# Antibody Fv design against peptidyl-prolyl cis-trans isomerase C

Target, peptidyl-prolyl cis-trans isomerase C: MFGWNKKKKTASARHILVSDREQCEALKAVIEAGADFAEVAKQHSTCPSGKNGGDLGSFRERQMVKEFNDVVFSAELHKVHGPVKTQFGYHLIEITERSTDK

Starting Fv, numbered sequentially along each chain: VH: EVQLQQSGTVLARPGTSVKMSCKASGYTSTEYYMHWVKQRPGQGLEWIGSIEEDTGQANYKQKFKGKAKLTAVTSASTAYMEVNSLTNEDSAVYYCTRSKFLGTKFYWGQGTLVTVSA VL: DIQMTQTTSSLSASLGDRVTIGCRASQDVSLELNWYQQKPDGAVRLLIYYADDLGSGVPSRFSGSGSGTHFSLTISNLEQEDIGTYFCHQHYSLPLTFGSGTKLEIK

The two are predicted to dock like this:
């Protein structure tokens, strides 16, 4: 086992994108109070993935921009994280699967 | 690997318009941007604008607003750029390059040469 | 707008050499920095993404380094096929901007 290289991890995630930080924080609070993440994404997300509950499918480590990547590959699964700022706005992110948790 | 096929060389007269295409092969998933880049002979690369393929929402570099128009036909996996009111300054190779939303990789078409002459 | 600067516009080197091409951003672009090779026929290929990850099918003699505002591309053991122009690209913010390019010639 000594000397083998770590392969790039994969993860699956869903997200909600909005342009306003305060809106992002309010949506996070609503979800933490029991609102359905997928329905909030359908109603409020500015990303096309919103129509599918914010689902981004599966992707490899470093395939997404750094701010998004670092949350997905380090944060706790099945929790809502954010606001996360990218060039596109503010994200709420939930990681649904990650290969290191095999 | 994503393959992008651009339309062929254009010889155009000043004052006319050209519409060029960029077709993505093999995969038609949502959440992609098509970016357009201009390169004049012997010069560097200049971003013209980008279009979100699924929604048709476009962003332009300020100097190209009103000069270039980006469109996309999602069902055909094809993006288009129209450049109007052609002058000698528009003689260039025009590249399309494609990235996934939030993505870090950009894949390039082969370029379309546009030559504007009287 | 974020300006990308490649201070070396051209360089000439021999087969087997090691060369390093620099790229400087006017503002922090994190790791949102790619390197491309443009062949003499105009074809453009992704070499490096995420500042230091190799593009698909790119030989390991290419490597990238840096973060924030200072980046470099290194080509080890130059081969004839490495002739072309190399440019950096930031995608951290709009407008997308490119370095002016570094033309590599083999002596």
């Amino acid at each position: 086992m000594f000397g083998w290289n770590k392969k790039k991890k994969t993860a699956s995630a869903r997200h909600i994108l909005v342009s306003d930080r305060e809106q992002c924080e309010a949506l996070k609070a609503v979800i933490e109070a029991g609102a359905d993440f997928a329905e909030v994404a359908k109603q409020h997300s500015t990303c096309p993935s919103g129509k599918n509950g914010g689902d981004l499918g599966s992707f490899r480590e470093r395939q997404m921009v750094k701010e998004f990547n670092d949350v997905v590959f380090s944060a706790e699964l099945h929790k809502v994280h954010g606001p996360v700022k990218t060039q596109f706005g503010y994200h709420l992110i939930e990681i649904t699967e990650r290969s290191t948790d095999k | 690997e994503v393959q992008l096929q651009q339309s062929g060389t254009v010889l155009a007269r000043p004052g006319t318009s050209v519409k060029m295409s960029c077709k993505a092969s093999g995969y038609t998933s949502t959440e992609y941007y098509m970016h357009w880049v201009k390169q004049r002979p012997g010069q560097g690369l200049e971003w013209i604008g980008s279009i979100e393929e699924d929604t048709g929402q476009a962003n332009y570099k300020q100097k190209f607003k009103g000069k270039a128009k980006l469109t996309a036909v999602t069902s055909a996996s094809t993006a288009y750029m129209e450049v109007n009111s052609l002058t000698n300054e528009d003689s260039a190779v025009y590249y399309c390059t494609r990235s996934k939303f939030l993505g870090t990789k950009f894949y390039w078409g082969q370029g379309t040469l546009v030559t504007v002459s009287a | 707008d974020i300006q990308m600067t490649q201070t070396t516009s051209s360089l000439s080197a021999s087969l087997g050499d090691r060369v390093t091409i620099g790229c400087r951003a006017s503002q922090d672009v994190s790791l949102e920095l790619n390197w491309y090779q443009q062949k003499p026929d105009g074809a453009v290929r992704l070499l490096i993404y995420y500042a230091d990850d190799l593009g698909s099918g790119v030989p390991s003699r290419f490597s990238g380094s840096g973060s924030g505002t200072h980046f470099s591309l290194t080509i080890s053991n130059l081969e004839q096929e490495d002739i072309g122009t190399y440019f950096c690209h930031q995608h951290y913010s709009l407008p997308l901007t490119f370095g002016s390019g570094t033309k590599l010639e083999i002596k």

All structures and binding outcomes below came from computation, not from measurement.

## Light-chain framework and CDR-H2

With light-chain Y49F swapped in, the design was predicted to bind much like the starting Fv, the first incumbent. This framework tyrosine had hydrogen-bonded to target Lys8, whereas phenylalanine, lacking the hydroxyl, only grazed target Arg62. The bond to Lys8 apparently contributed little, and Tyr49 stayed.

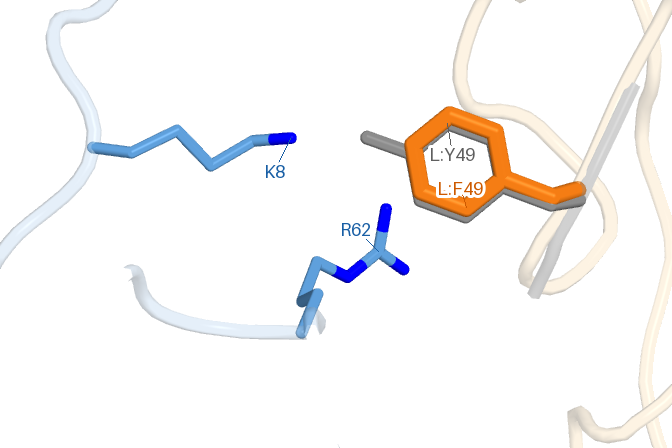
Light-chain Y49F near target Lys8 and Arg62, with the old side chain in gray, the new one in orange and target residues in blue. Only one of the repeated predictions is pictured each time, with dashes for its possible hydrogen bonds; the text goes by what most predictions agree on, which may be fewer bonds.

For heavy-chain T55L, in CDR-H2, predicted binding was flat. Threonine had brushed target Pro48, and the longer leucine settled against it. A nonpolar side chain suits a proline ring, but the added contact brought no clear benefit from this position, and the mutation was not kept.

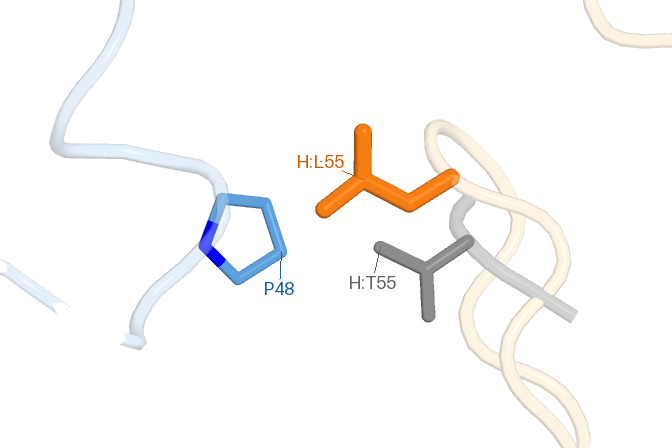
Heavy-chain T55L beside target Pro48.

## CDR-H1, CDR-H3 and nearby light-chain sites

Heavy-chain Y33F and L102K were tried with light-chain D52Y, and modelled binding dropped sharply. The design had no reliable pose, so its new contacts could not be read. In the incumbent, heavy-chain Leu102 of CDR-H3 lay against target Phe68, Phe88 and His91, with a backbone hydrogen bond to Val65. Light-chain Asp52 of CDR-L2 formed a salt bridge with target Arg62, while heavy-chain Tyr33 of CDR-H1 made no lasting contact. Burying a lysine among aromatic rings and removing the salt bridge were both plausible costs, but this design could not separate them.

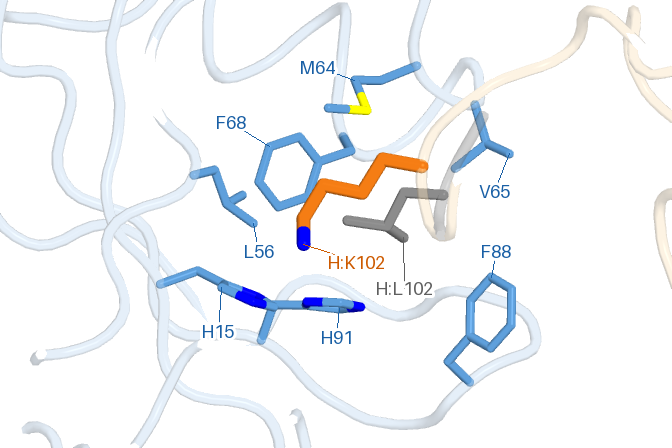
Heavy-chain L102K laid onto the earlier design's pose, among target Val65, Phe68, Phe88 and His91.

The heavy-chain T30R design was expected to bind about as tightly as the incumbent. This CDR-H1 threonine had no persistent target contact, and arginine only just reached target Asn52. Elsewhere, light-chain Glu32 lost its hydrogen bond to the backbone of target Lys66. The new charge found no salt-bridge partner, and threonine was retained.

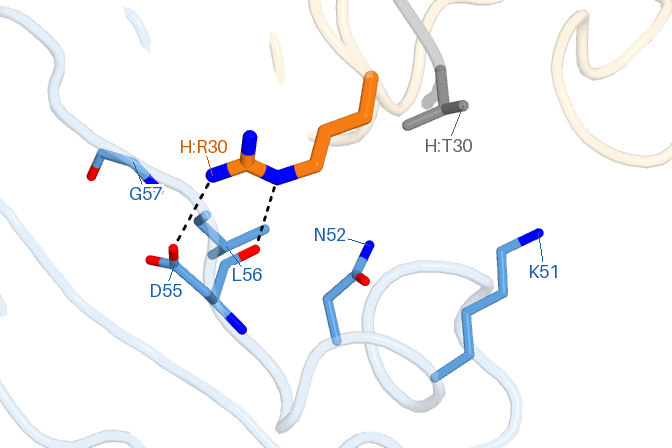
Heavy-chain T30R near target Lys51, Asn52 and Asp55.

Heavy-chain E31I, also in CDR-H1, seemed to help predicted binding. Glutamate had hovered at the edge of target Ser49, Asp55 and Leu56, whereas isoleucine rested on Pro48. In CDR-H3, Phe101 exchanged target Leu17 for His15, and Leu102 gained contact with target Met64. The benefit probably came from replacing a poorly paired acid, close to an aspartate, with a nonpolar side chain that matched the proline. This design became the incumbent.

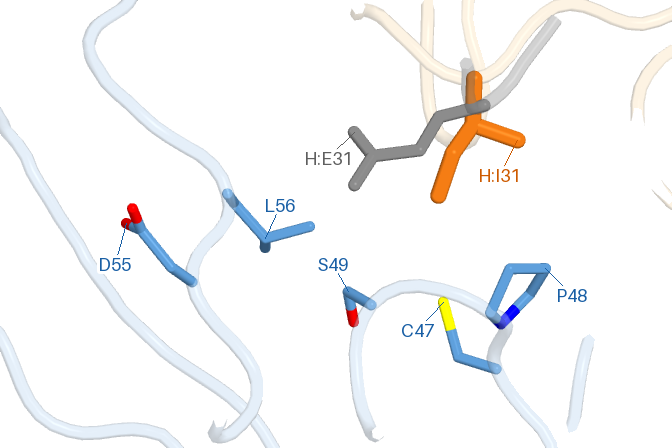
Heavy-chain E31I with target Pro48, Ser49, Asp55 and Leu56.

Judged against that incumbent, heavy-chain I31H and L102W with light-chain Y92T greatly diminished computed binding. No dependable pose emerged. Heavy-chain Ile31 had covered target Pro48, and Leu102 had nestled among target Met64, Phe68, Thr86, Phe88 and His91. Light-chain Tyr92, in CDR-L3, had only skimmed target Glu67 and Gln87. Tryptophan may have been too bulky for the leucine's pocket, and histidine a poorer partner for proline, though neither was tested alone. All three mutations were discarded.

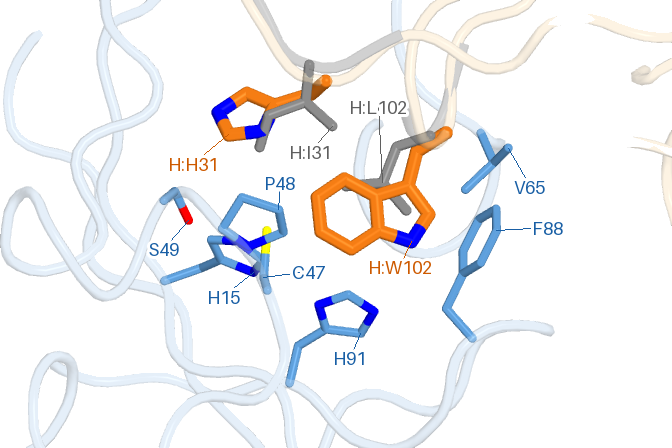
Heavy-chain L102W and I31H with target Pro48, Val65, Phe88 and His91.

## CDR-L3 and the face around target Arg62

Swapping in light-chain H91L gave a far weaker predicted binder. This CDR-L3 histidine had used its backbone to hydrogen-bond to target Gln87, and the leucine design could not be placed with confidence. Leucine offers the same backbone groups, so the contacts did not explain the loss. The incumbent stood.

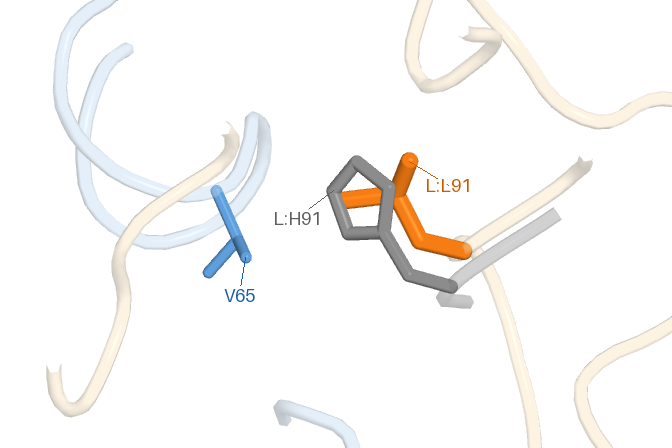
Light-chain H91L near target Val65.

For light-chain L31I, Y49W and Y92F together, predicted binding was steeply down. Leu31 of CDR-L1 had leaned on target Lys66, Tyr49 had hydrogen-bonded to target Lys8, and Tyr92 had lightly touched target Glu67 and Gln87. The new pose was too uncertain to interpret. Since phenylalanine had been tolerated at position 49, losing the hydroxyl seemed an unlikely cause. Tryptophan's bulk or isoleucine's branching might have mattered, but neither was isolated, and nothing was carried forward.

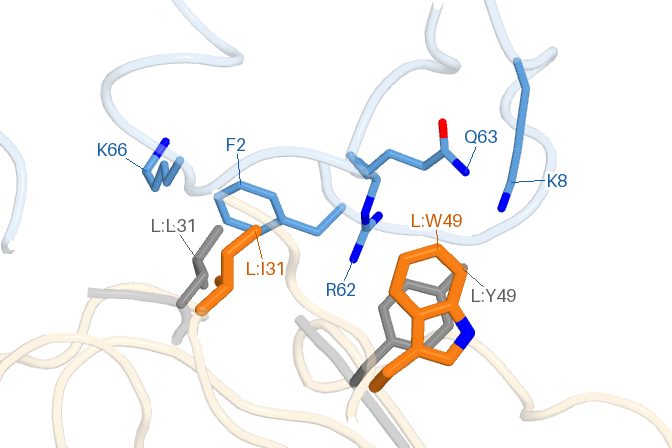
Light-chain Y49W and L31I with target Lys8, Arg62 and Lys66.

When heavy-chain Y33R and G103S were tried with light-chain Y50Q, binding fell a long way in the model. Again there was no trustworthy pose. In the incumbent, heavy-chain Tyr33 now met target Phe88, and Gly103 of CDR-H3 passed close to target Gln63, Met64 and Val65. Light-chain Tyr50, in CDR-L2, lay along target Arg62 and Lys66, with a backbone hydrogen bond to Arg62. Losing either ring could have weakened packing, and serine could have crowded the loop. The cause remained unresolved and the design was dropped.

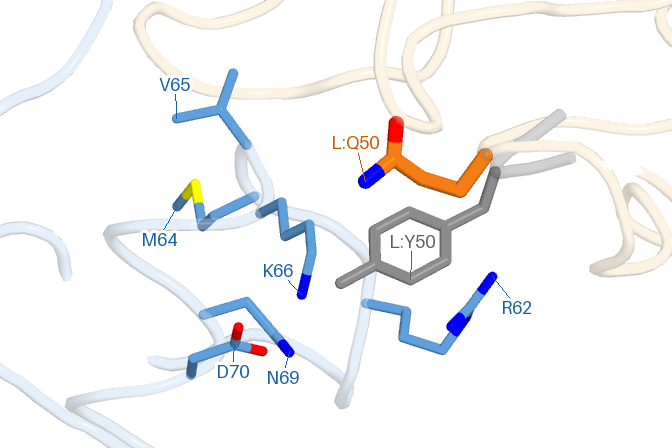
Light-chain Y50Q near target Arg62, Lys66 and Asn69.

The light-chain D52A design was predicted to bind less tightly than the incumbent. Aspartate had formed a salt bridge with target Arg62, while alanine made no sustained contact. Light-chain Tyr50 also lost its backbone hydrogen bond to that arginine. This single mutation suggested that the charge pair was useful, so Asp52 stayed.

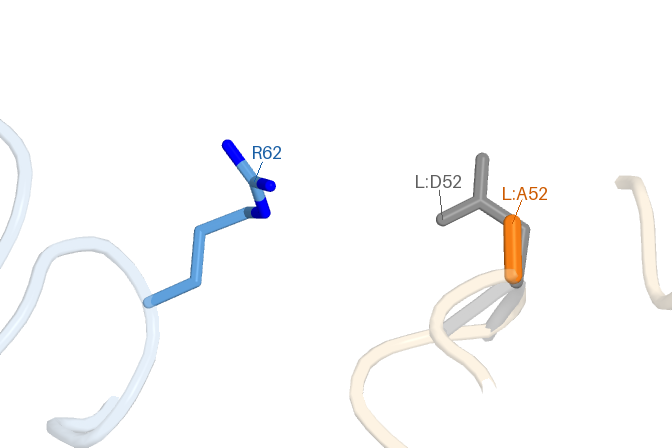
Light-chain D52A opposite target Arg62.

## CDR-L1 and the helix at target Lys66 and Glu67

Light-chain S30W appeared to hurt modelled binding. This CDR-L1 serine had made only glancing contact with target Lys66 and Glu67, and tryptophan pressed against both. The extra contact did not pay, perhaps because a large ring shielded these charged residues from water without supplying a good polar partner. The mutation was set aside.

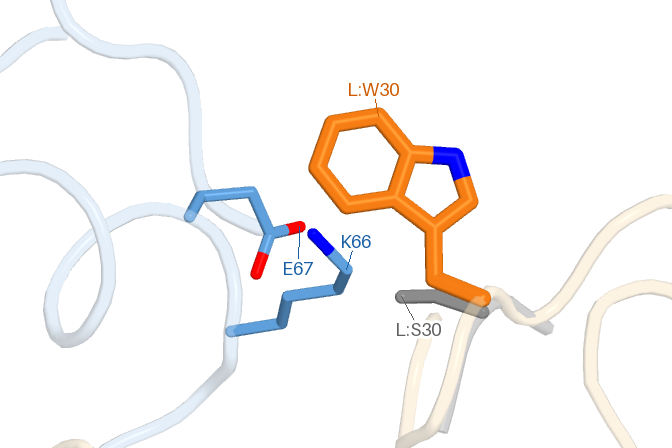
Light-chain S30W against target Lys66 and Glu67.

Relative to the incumbent, light-chain E32N conferred improved predicted binding. Glutamate had touched target Val65 but sat close to the like charge of Glu67. The neutral asparagine hydrogen-bonded to Glu67 and to the backbone of target Lys66. Nearby, light-chain Ser30 gained a hydrogen bond to Glu67 and Tyr92 moved against it, while Tyr50 reached target Asn69 and gave up its backbone bond to Arg62. Replacing repulsion with a hydrogen-bond donor probably let the light chain settle onto this helix. The design became the new incumbent.

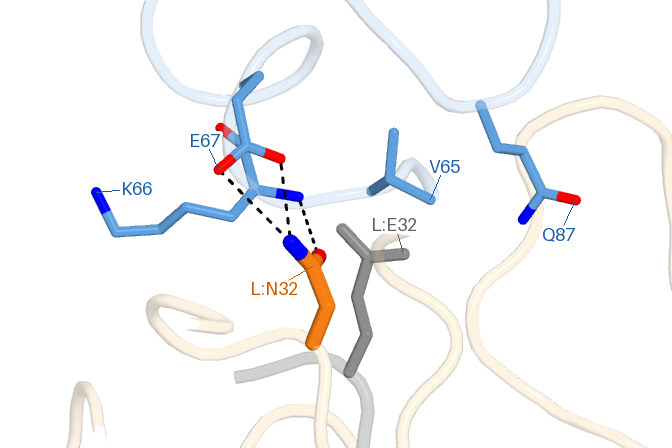
Light-chain E32N with target Val65, Lys66 and Glu67.

## CDR-L3 and its neighboring loops

With light-chain H91L swapped into this incumbent, the design was expected to bind about as well as before. Leucine preserved the backbone hydrogen bond to target Gln87, and heavy-chain Thr104 of CDR-H3 gained contact with target Val65. The same mutation had been very costly beside light-chain Glu32, so its effect depended on context. Asn32 may have steadied the interface enough to tolerate it. Histidine was retained.

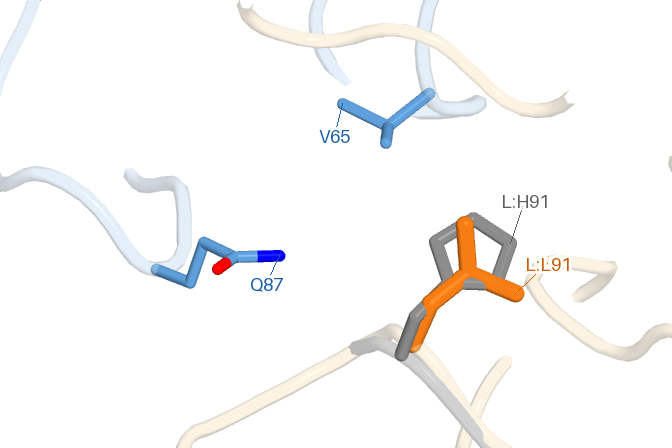
Light-chain H91L with target Val65 and Gln87.

For heavy-chain F101Q with light-chain Y50E and L96V, computed binding was far lower. Phe101 had spanned target His15, Cys47, Leu56 and Phe88, but glutamine kept only Cys47. Tyr50 had contacted target Arg62, Lys66 and Asn69, hydrogen-bonding to the last, whereas glutamate held only Arg62, through packing and a backbone hydrogen bond. Shortening Leu96 in CDR-L3 removed a faint contact with target Gln87.

The pose also shifted. Heavy-chain Ile31 and Glu52 reached target Ser49 and Pro48, respectively, and heavy-chain Asp54 formed a salt bridge with target Lys51. Meanwhile, heavy-chain Tyr33 left target Phe88, and Leu102 lost target Met64 and Thr86. The gains at the edge apparently could not replace the lost packing, although no single mutation could be blamed. The incumbent remained.

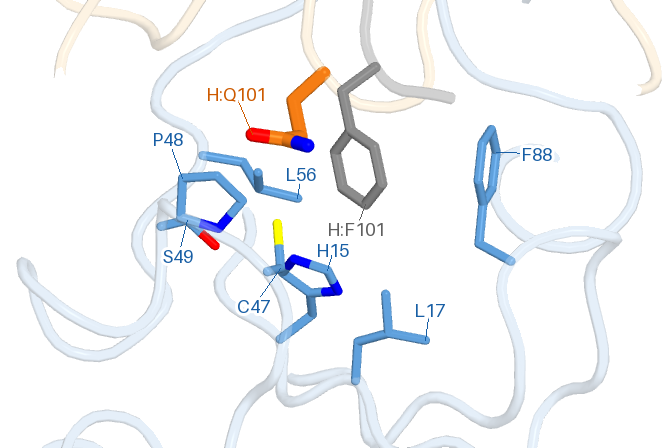
Heavy-chain F101Q among target His15, Cys47, Leu56 and Phe88.

Light-chain S30T, L31A and Y92K were tried together, and modelled binding rose. Each kept its predecessor's partners: Thr30 lay against target Lys66 and hydrogen-bonded to Glu67, Ala31 still met Lys66, and Lys92 rested on Glu67. Light-chain Asn32 gained contact with target Val65. Lysine may have complemented the glutamate's charge, though no salt bridge was seen, and alanine may have eased the approach to the helix. The credit belonged to the set, which was carried forward.

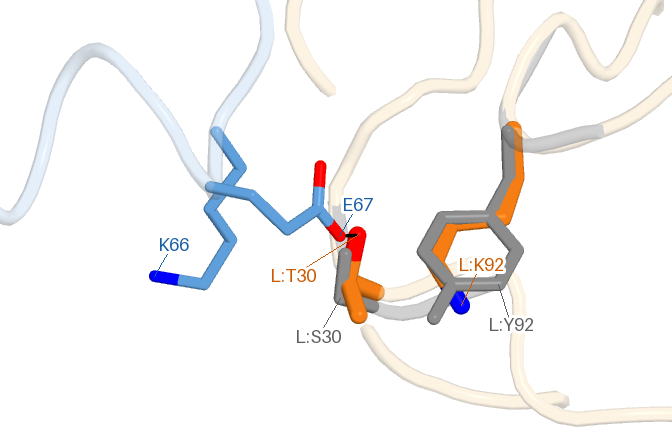
Light-chain S30T and Y92K with target Lys66 and Glu67.

## The whole interface

That last design was the best overall, combining heavy-chain E31I with light-chain S30T, L31A, E32N and Y92K. It had a confidently modelled interface and was predicted to bind far better than the starting Fv.

Final sequence: VH: EVQLQQSGTVLARPGTSVKMSCKASGYTSTIYYMHWVKQRPGQGLEWIGSIEEDTGQANYKQKFKGKAKLTAVTSASTAYMEVNSLTNEDSAVYYCTRSKFLGTKFYWGQGTLVTVSA VL: DIQMTQTTSSLSASLGDRVTIGCRASQDVTANLNWYQQKPDGAVRLLIYYADDLGSGVPSRFSGSGSGTHFSLTISNLEQEDIGTYFCHQHKSLPLTFGSGTKLEIK

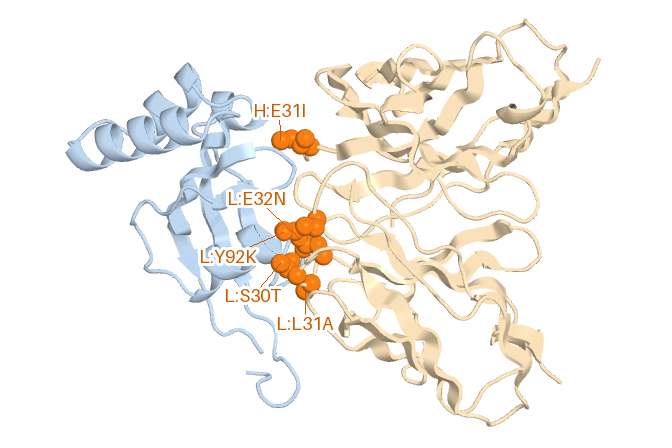
The final complex, with the target in pale blue, the binder in pale orange and side chains that differ from the start as orange spheres.

The predictions favored a nonpolar center. Heavy-chain Phe101 covered target His15, Leu17, Cys47 and Phe88, while Leu102 filled the pocket around target Met64, Phe68 and His91. Every design replacing either fared much worse, though always alongside other mutations. Heavy-chain Tyr33 added contact with target Phe88, and Thr104 hydrogen-bonded to the backbone of target Arg62 and Gln63. At target Pro48, isoleucine was preferred to glutamate at heavy-chain position 31.

Around that center, the predictions favored matched charges and hydrogen bonds. Target Arg62 was best served by keeping light-chain Asp52, with Asp53 also pairing with it and Tyr50 lying alongside. Target Glu67 suited a neutral amide at light-chain position 32 and a small hydroxyl-bearing residue at position 30, while Ala31 and Lys92 were supported only as part of a set. The features to avoid were an acid facing Glu67, a bulky ring at light-chain position 30 and, more tentatively, charge or extra bulk at heavy-chain position 102.